The target is a Swt1-like HEPN domain-containing protein from Actinomycetes, and the sequence used may be just one domain of it.

Target sequence: MSETERDLQAFLFRAMATNRHLGIDVAAGAVTIEGRSSIEQFSEEARTQAESMGRVYELLYCLENSIRELVEATLREAFGVDKWWTNGVDLAIRKIAEKRQVDDHKARWHGPRGESLLAYVDFPQYGDIIVGQWQHFEPLLGDQAWVNYYFEELNRTRRALAHTGTLTDADVERMEIRVRDWLRVVG

Starting binder, a 69-residue minibinder: MSEFERNRRRAKERVAELDEDDPKRRLAERKVRAQEEYRDETGDEDDPELQEEYAELVDSLFNFLDSAR

Computed backbone of the complex, before any changes:
């Protein structure tokens, strides 16, 4: 690899690492879309790292959507379609999400999503919602201690992804195990 | 120190008085954390509408702490 190619590679990875927080909410696809036709110009090492990051983003995105769907469906069943938000979710969490929804609608257009207010809730707060309504989630999830551990591990993974620019094969394997474990419990 | 922060400090002290193994304590700690996140997100204490939101949050926490459950 030429020195120029290595310098460009390093610059691009540093730029990606600077804005990691967005990747979990919206930008996972954007990372994979950017430069698709030109990605072959980068070193094999850089492309392999990008593939690992992309795989973890895919798994995390799908997992977070699955958790959101479970939470909404469970709350709707327990409290009804009209009351699940107000009766099922703590007041502070509701106010945060509602403010974000209002701010988002004012700021700009965005593509259609089947948005519920849960889309504006931070991922750690899904764990808080589950624990706060444990009597309704217990039939599906079984063990509150396991749920607390599972969300702690997921949050650790999310923070590592946001703070590092690279992931190892072990990180990808660990994420795949997390998805499998979730599907075994709820599936 | 603002009225919100003073009342939140009082609420934290009451949470600390609960036994460490009391299930109510863990839930109260989660509620306190969520209220701190709301404050961090909003940030503007001069807005009268925001001050009403803070007051509602503090009241809900004290109502939870005062409940028999």
């Amino acid at each position: 690899m030429s020195e120029t190619e290595r310098d460009l590679q390093a610059f691009l990875f540093r730029a990606m690492a600077t804005n990691r927080h967005l990747g979990i909410d919206v930008a996972a696809g954007a990372v994979t879309i950017e430069g698709r036709s030109s990605i072959e110009q980068f070193s094999e090492e850089a492309r392999t790292q990008a593939e690992s990051m992309g795989r973890v983003y895919e798994l995390l995105y799908c997992l977070e959507n699955s958790i959101r769907e479970l939470v909404e469906a469970t709350l709707r069943e327990a409290f009804g379609v009209d009351k699940w938000w107000t009766n099922g979710v703590d007041l502070a969490i509701r106010k945060i999400a509602e403010k974000r929804q209002v701010d988002d609608h004012k700021a700009r257009w965005h593509g259609p999503r089947g948005e519920s207010l849960l889309a504006y809730v931070d991922f750690p707060q899904y764990g808080d919602i589950i624990v706060g309504q444990w009597q309704h989630f217990e039939p599906l999830l079984g063990d509150q201690a396991w749920v607390n551990y599972y969300f702690e591990e997921l949050n650790r993974t999310r923070r590592a992804l946001a703070h590092t620019g690279t992931l190892t094969d072990a990180d990808v394997e660990r994420m795949e195990i997390r998805v499998r474990d979730w599907l075994r419990v709820v599936g | 120190m603002s009225e919100f922060e003073r009342n939140r400090r009082r609420a934290k002290e009451r949470v600390a008085e609960l036994d460490e193994d009391d299930p109510k304590r863990r839930l109260a700690e989660r509620k306190v954390r969520a209220q701190e996140e709301y404050r961090d997100e909003t940030g503007d204490e001069d807005d009268p509408e925001l001050q009403e939101e803070y007051a509602e949050l503090v009241d809900s926490l004290f109502n939870f702490l005062d409940s028999a459950r």

The target's site is mostly helical. One stretch presents nonpolar Leu91, Ala92 and Ile96 among basic Lys95, Lys99 and Arg100. Another part includes Gln125, Asp128, Val131 and Asn148, while loops add acidic Asp90 and Asp122. The binder meets this surface with helices 2 and 3.

All structures and outcomes here are computed rather than measured, so experiments could disagree. Every swap is made in the binder, on the running best.

## Variant 1

Checked Glu20 to Pro, Glu37 to Gln and Glu53 to Asp in silico; predicted binding improves. On helix 2, Glu37 hydrogen-bonds to target Gln125 but puts a negative charge beside target Asp122. Neutral Gln37 keeps that bond, adds one to Asp122 and rests against target Ile96, although binder Glu41 now sits near Asp122.

On helix 3, Asp53 keeps the salt bridge to target Lys95 and gains packing there, which binder Glu56 loses. Loop position 20 makes no lasting contact either way. Relief of repulsion at 37 is a plausible cause, but no swap is isolated. All three carry forward.

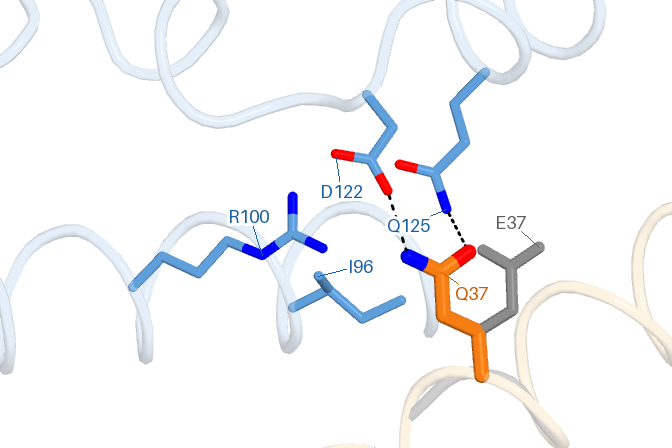
Glu37 to Gln, with the old side chain in gray, the new one in orange, and target Ile96, Arg100, Asp122 and Gln125 in blue. The close-ups each come from a single predicted structure, whose polar contacts are dashed; the text counts only contacts that most of the models share.

## Variant 2

When Leu27 to Ile is introduced, the modelled complex is far weaker. Leu27, on helix 2, lies against target Val131, and the variant has no reliable placement on the target. Isoleucine is just as nonpolar but branches closer to the backbone, so side-chain shape or helix preference may be what matters. Leu27 stays.

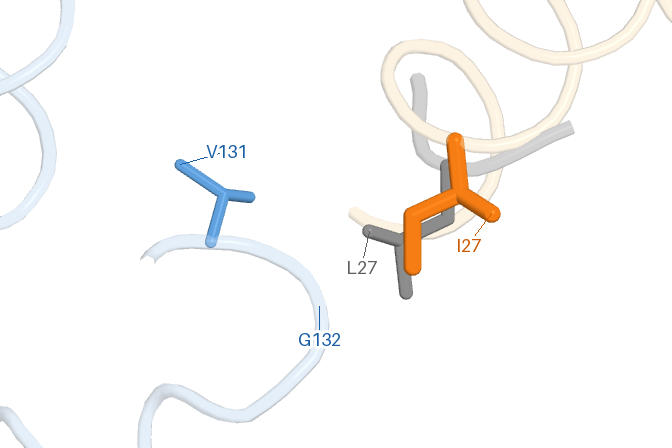
Leu27 to Ile, overlaid on the earlier design's pose, with target Val131 and Gly132.

## Variant 3

The variant assessed here carries Arg26 to Gln, Asp53 to Ala and Leu57 to Lys, and its predicted binding is far weaker than that of the running best. Beforehand, Arg26 only grazes target Asn148, Asp53 pairs with target Lys95, and Leu57 on helix 3 nestles against target Leu91, Ala92 and Lys95. The new contacts are too uncertain to read. Removing an acid while putting a positive charge in a nonpolar spot beside Lys95 could explain the loss. None is kept.

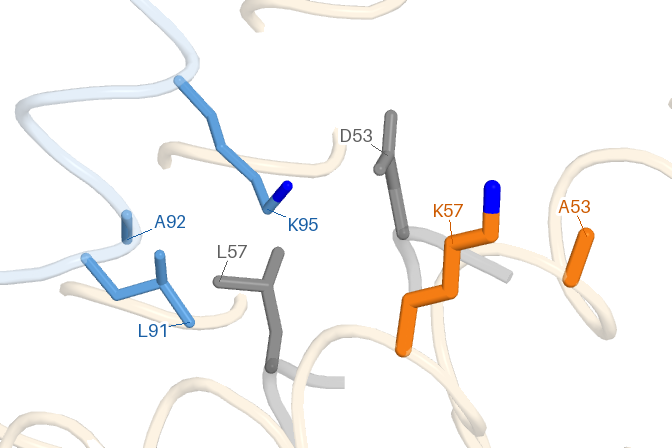
Leu57 to Lys and Asp53 to Ala, overlaid on the earlier pose, with target Leu91, Ala92 and Lys95.

## Variant 4

Checked Lys31 to Arg, Gln37 to Val and Tyr38 to Asp in silico; the prediction looks like a large downgrade. In the running best, Lys31 forms a salt bridge with target Asp90, Gln37 bonds to target Asp122 and Gln125, and Tyr38 leans on target Lys95 and Ile96. No dependable binding arrangement emerges afterward. Valine cannot supply glutamine's hydrogen bonds and aspartate lacks tyrosine's broad surface, so several losses may add up. The set is dropped.

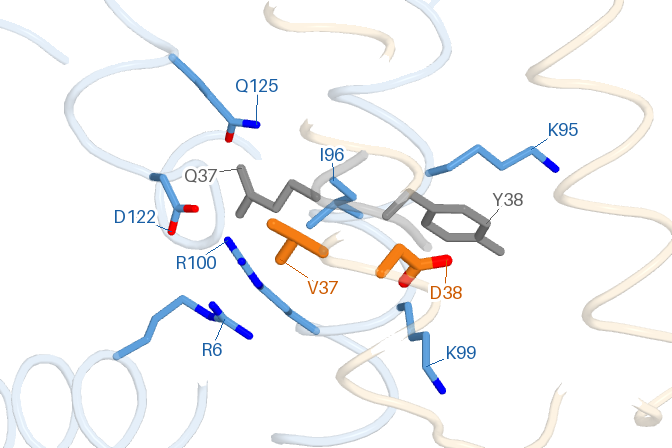
Tyr38 to Asp and Gln37 to Val, with target residues including Lys95, Ile96, Asp122 and Gln125.

## Variant 5

When Arg8 to Phe and Ser60 to Asp are introduced, the computed complex is tighter. Position 8, on helix 1, has no stable target contact before or after. On helix 3, Ser60 only brushes target Leu91, whereas Asp60 packs against it, though close to the like charge of target Asp90. The added packing may help, or Phe8 may act through the binder's own fold; the two cannot be separated. Both join the running best.

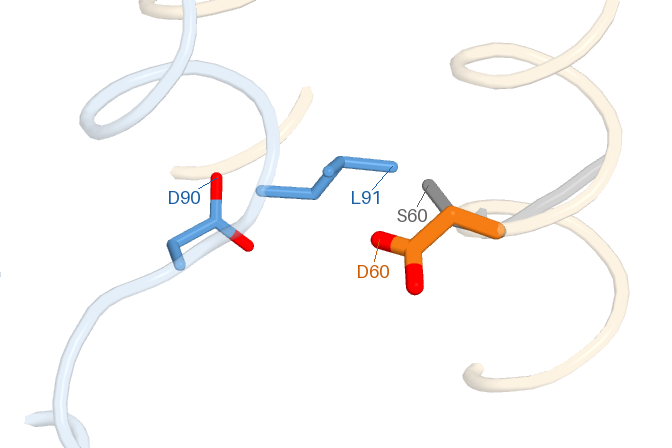
Ser60 to Asp, with target Asp90 and Leu91.

## Variant 6

Tyr38 to Asp is assessed alone here, and predicted binding is far weaker than that of the running best. Asp38 still touches target Ile96 but gives up the packing on target Lys95. It gains a salt bridge to target Lys99, which also picks up a hydrogen bond from binder Thr42. These polar links apparently cannot replace a ring lying along the lysine's nonpolar stem. Tyr38 stays.

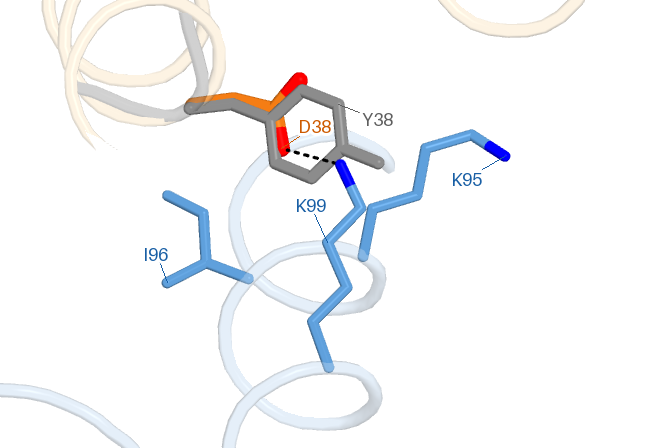
Tyr38 to Asp, with target Lys95, Ile96 and Lys99.

## Variant 7

Checked Tyr38 to Phe in silico; for predicted binding it looks like a wash. Phe38 covers target Lys95 and Ile96 as tyrosine does, and binder Glu56 regains packing on Lys95. Read alongside the aspartate result, this suggests that the ring does the work and the hydroxyl adds little. The running best keeps tyrosine.

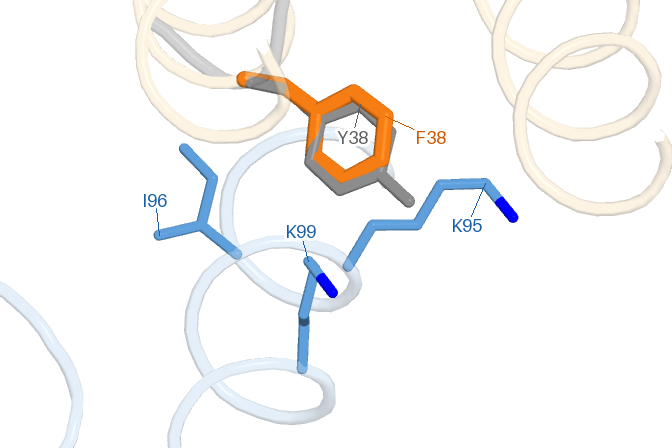
Tyr38 to Phe, with target Lys95, Ile96 and Lys99.

## Variant 8

When Ala16 to Glu is introduced, the modelled complex is about as tight as before. Neither side chain at this helix 1 position holds a contact with the target, which probably explains why the added charge matters so little. The swap is not kept.

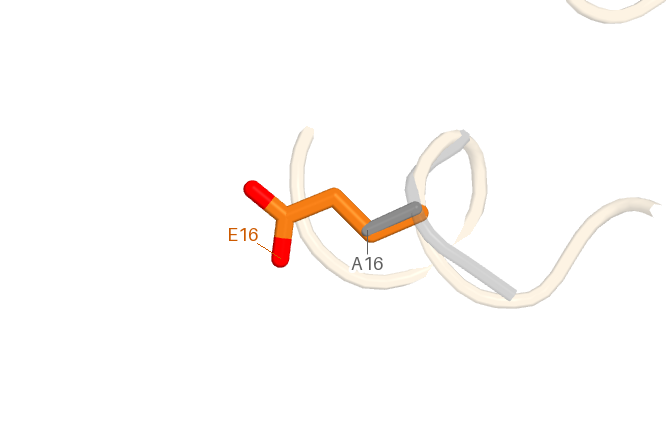
Ala16 to Glu, with no target residue near enough to draw.

## Variant 9

This variant combines Leu27 to Asp, Lys31 to Tyr and Asp60 to Asn, and its predicted binding falls far below that of the running best. Asp27 loses leucine's contact with target Val131. Tyr31 touches target Asp90 but cannot form lysine's salt bridge. Binder Arg30 now pairs with Asp90 and also leaves Val131.

Asn60 keeps the contact with target Leu91 and removes the like charge near Asp90, which seems harmless. The uncovered Val131 and the lost lysine are likelier causes. All three swaps are discarded.

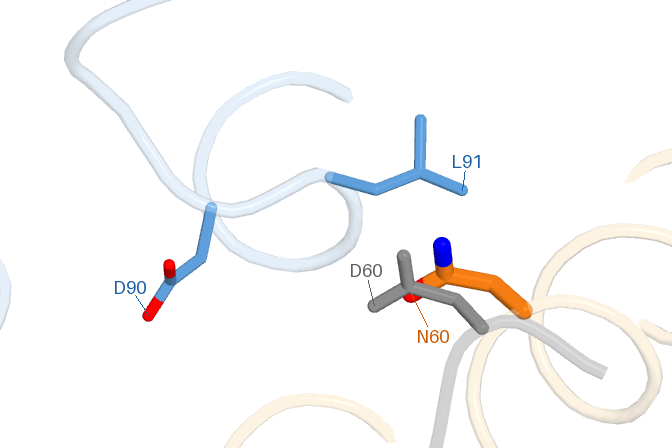
Asp60 to Asn, with target Asp90 and Leu91.

## Variant 10

Checked Arg30 to Lys, Asp53 to Gln and Arg69 to Lys in silico; expected binding is about the same. On helix 2, Lys30 retains arginine's packing against target Asp128 and Val131 and its salt bridge to Asp128, but loses a hydrogen bond to target Asn148. Gln53 trades packing and a salt bridge with target Lys95 for a hydrogen bond. Loop position 69 has no lasting contact in either form. The lost interactions seem dispensable, unless opposing effects cancel. The running best is unchanged.

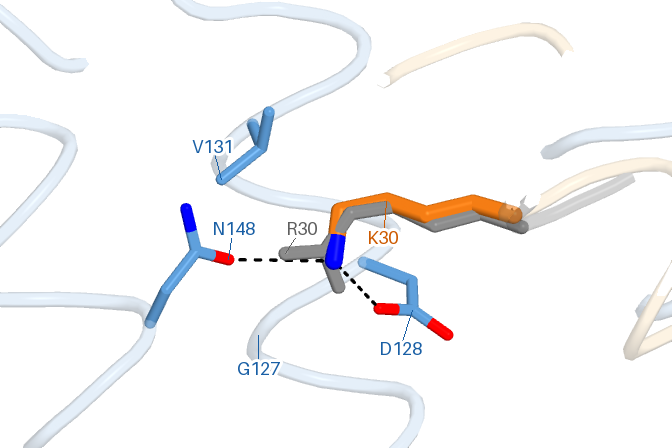
Arg30 to Lys, with target Gly127, Asp128, Val131 and Asn148.

## Variant 11

When Glu41 to Asp is introduced, the predicted complex is weaker. Both acids reach from helix 2 to form a salt bridge with target Arg100. Asp41 also avoids the like charge of target Asp122, and binder Glu56 gains packing on target Lys95, so the contacts do not explain the decline. Perhaps the shorter side chain meets Arg100 with poorer geometry. Glu41 stays.

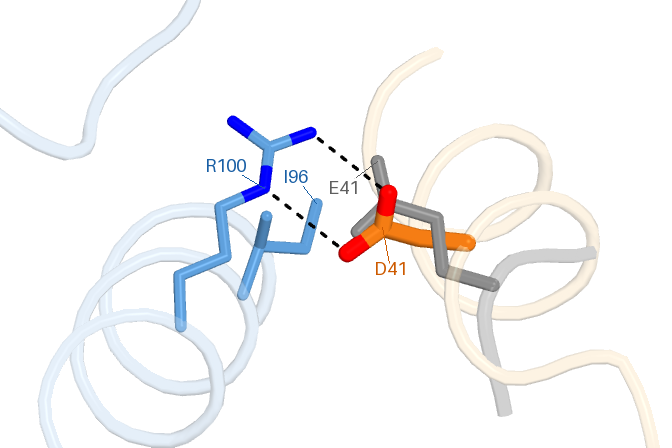
Glu41 to Asp, with target Ile96 and Arg100.

## Variant 12

Lys31 to Leu, Arg33 to Gln and Glu41 to Asp are assessed together, and computed binding is far weaker than that of the running best. Lys31 and Glu41 pair with target Asp90 and Arg100 respectively, while Arg33 hardly reaches target Asp128. The variant's position on the target is unresolved. Asp41 is already unfavorable alone, and losing the charge at 31 may compound that. None carries forward.

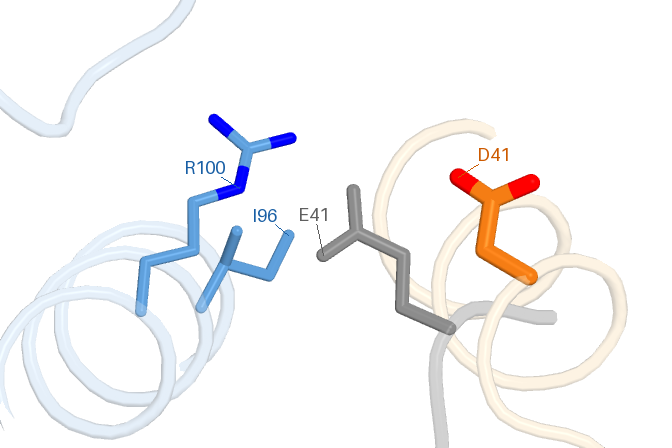
Glu41 to Asp, overlaid on the earlier pose, with target Ile96 and Arg100.

## Variant 13

Checked Asp53 to Trp, Glu56 to Val and Asp60 to Phe in silico; predicted binding drops sharply. Among these helix 3 acids, Asp53 and Glu56 form salt bridges with target Lys95, while Glu56 and Asp60 touch target Leu91. The variant yields no trustworthy complex. Its nonpolar side chains remove both of the binder's charge partners for Lys95, and the two large rings may crowd the interface. The acids stay.

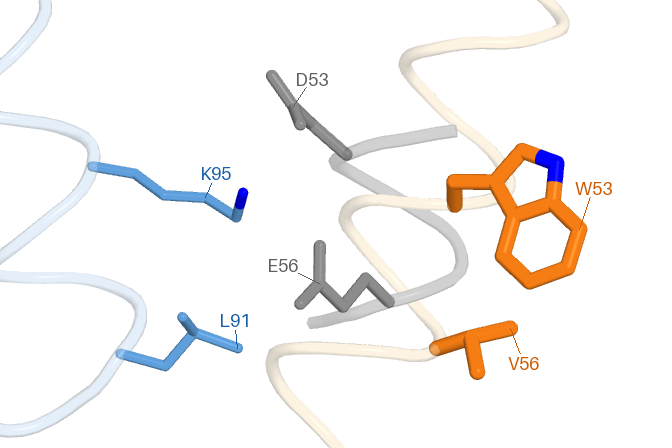
Asp53 to Trp and Glu56 to Val, overlaid on the earlier pose, with target Leu91 and Lys95.

## Variant 14

When Arg9 to Glu is introduced, modelled binding is essentially no different. Neither residue engages the target steadily from helix 1, which is presumably why even a charge reversal is tolerated. Arg9 remains.

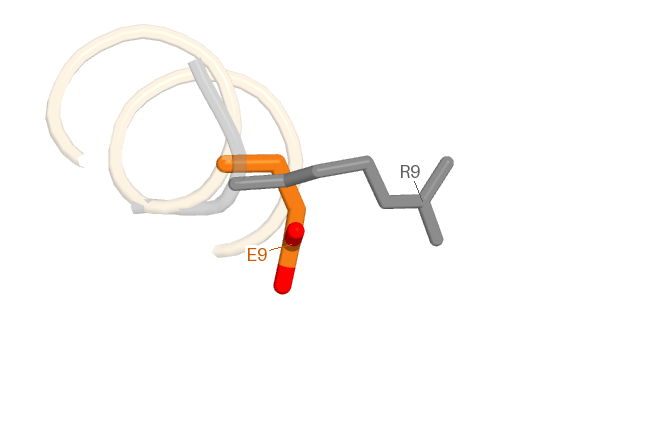
Arg9 to Glu, with no target residue within drawing range.

## Variant 15

The variant assessed here has Tyr38 to Met, Glu41 to Ser and Leu57 to Lys, and its expected binding is far weaker than that of the running best. It gives up the ring on target Lys95 and Ile96, the acid paired with target Arg100, and the leucine against target Leu91 and Ala92. No clear docking arrangement remains. Both variants containing Lys57 fare very poorly, but neither tests it alone. The set is dropped.

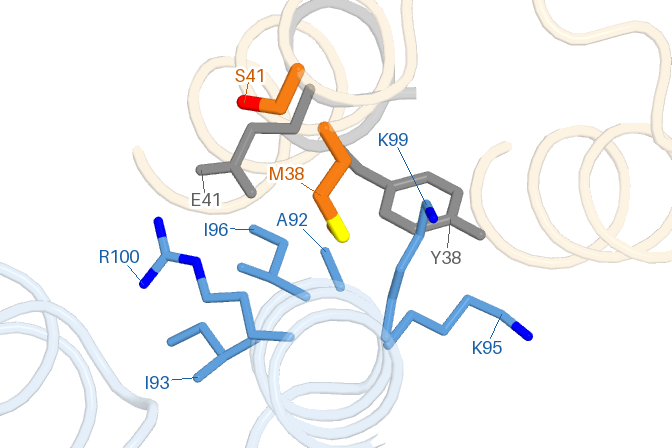
Tyr38 to Met and Glu41 to Ser, overlaid on the earlier pose, with target residues including Lys95, Ile96, Lys99 and Arg100.

## Variant 16

Checked Arg26 to Ser in silico; the prediction looks like a binder upgrade. In the running best, Arg26 on helix 2 has no persistent target contact, and Ser26 makes none either. The gain belongs to this swap, but the contacts do not account for it. An indirect effect on local charge or helix conformation is possible. Ser26 carries forward.

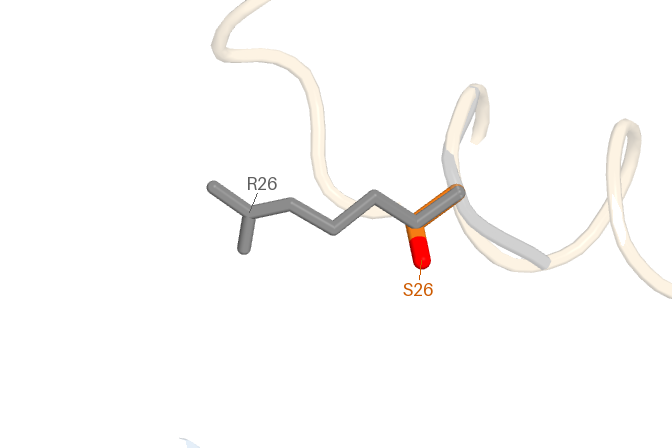
Arg26 to Ser, with no target residue close enough to show.

## The best design and what the target wants

Variant 16 is the overall best, with predicted binding far better than the start. It carries Arg8 to Phe, Glu20 to Pro, Arg26 to Ser, Glu37 to Gln, Glu53 to Asp and Ser60 to Asp.

Final sequence: MSEFERNFRRAKERVAELDPDDPKRSLAERKVRAQEQYRDETGDEDDPELQEDYAELVDDLFNFLDSAR

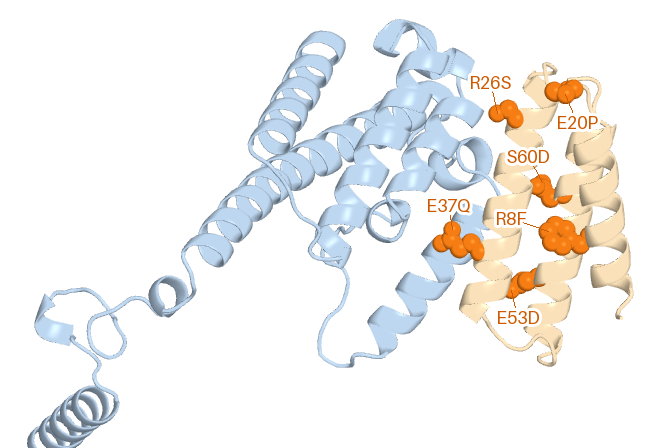
The whole final complex, with the target in pale blue, the binder in pale orange and side chains that differ from the start as orange spheres.

The predictions favor a binder that covers the target's nonpolar patches and pairs with the charges around them. Single swaps give the clearest guidance: leucine at 27 against target Val131, tyrosine or phenylalanine at 38 over target Lys95 and Ile96, and glutamate at 41 reaching target Arg100. Serine is preferred to arginine at 26, for unclear reasons.

Grouped swaps more tentatively favor lysine at 31 for target Asp90, arginine or lysine at 30 for target Asp128, and neutral glutamine at 37 for target Asp122 and Gln125. On helix 3, they support Leu57 and Asp60 against target Leu91, with Glu56 and an acidic or polar residue at 53 serving target Lys95. Helix 1 positions 9 and 16 tolerate glutamate.

The predictions argue against isoleucine at 27, aspartate at 38 or 41 and, less certainly, an acid at 27, lysine at 57 or replacing the acids at 53, 56 and 60 together with nonpolar residues. At this site they favor preserving side-chain shape and reach, since even a conservative swap can be costly and a new salt bridge need not repay lost packing.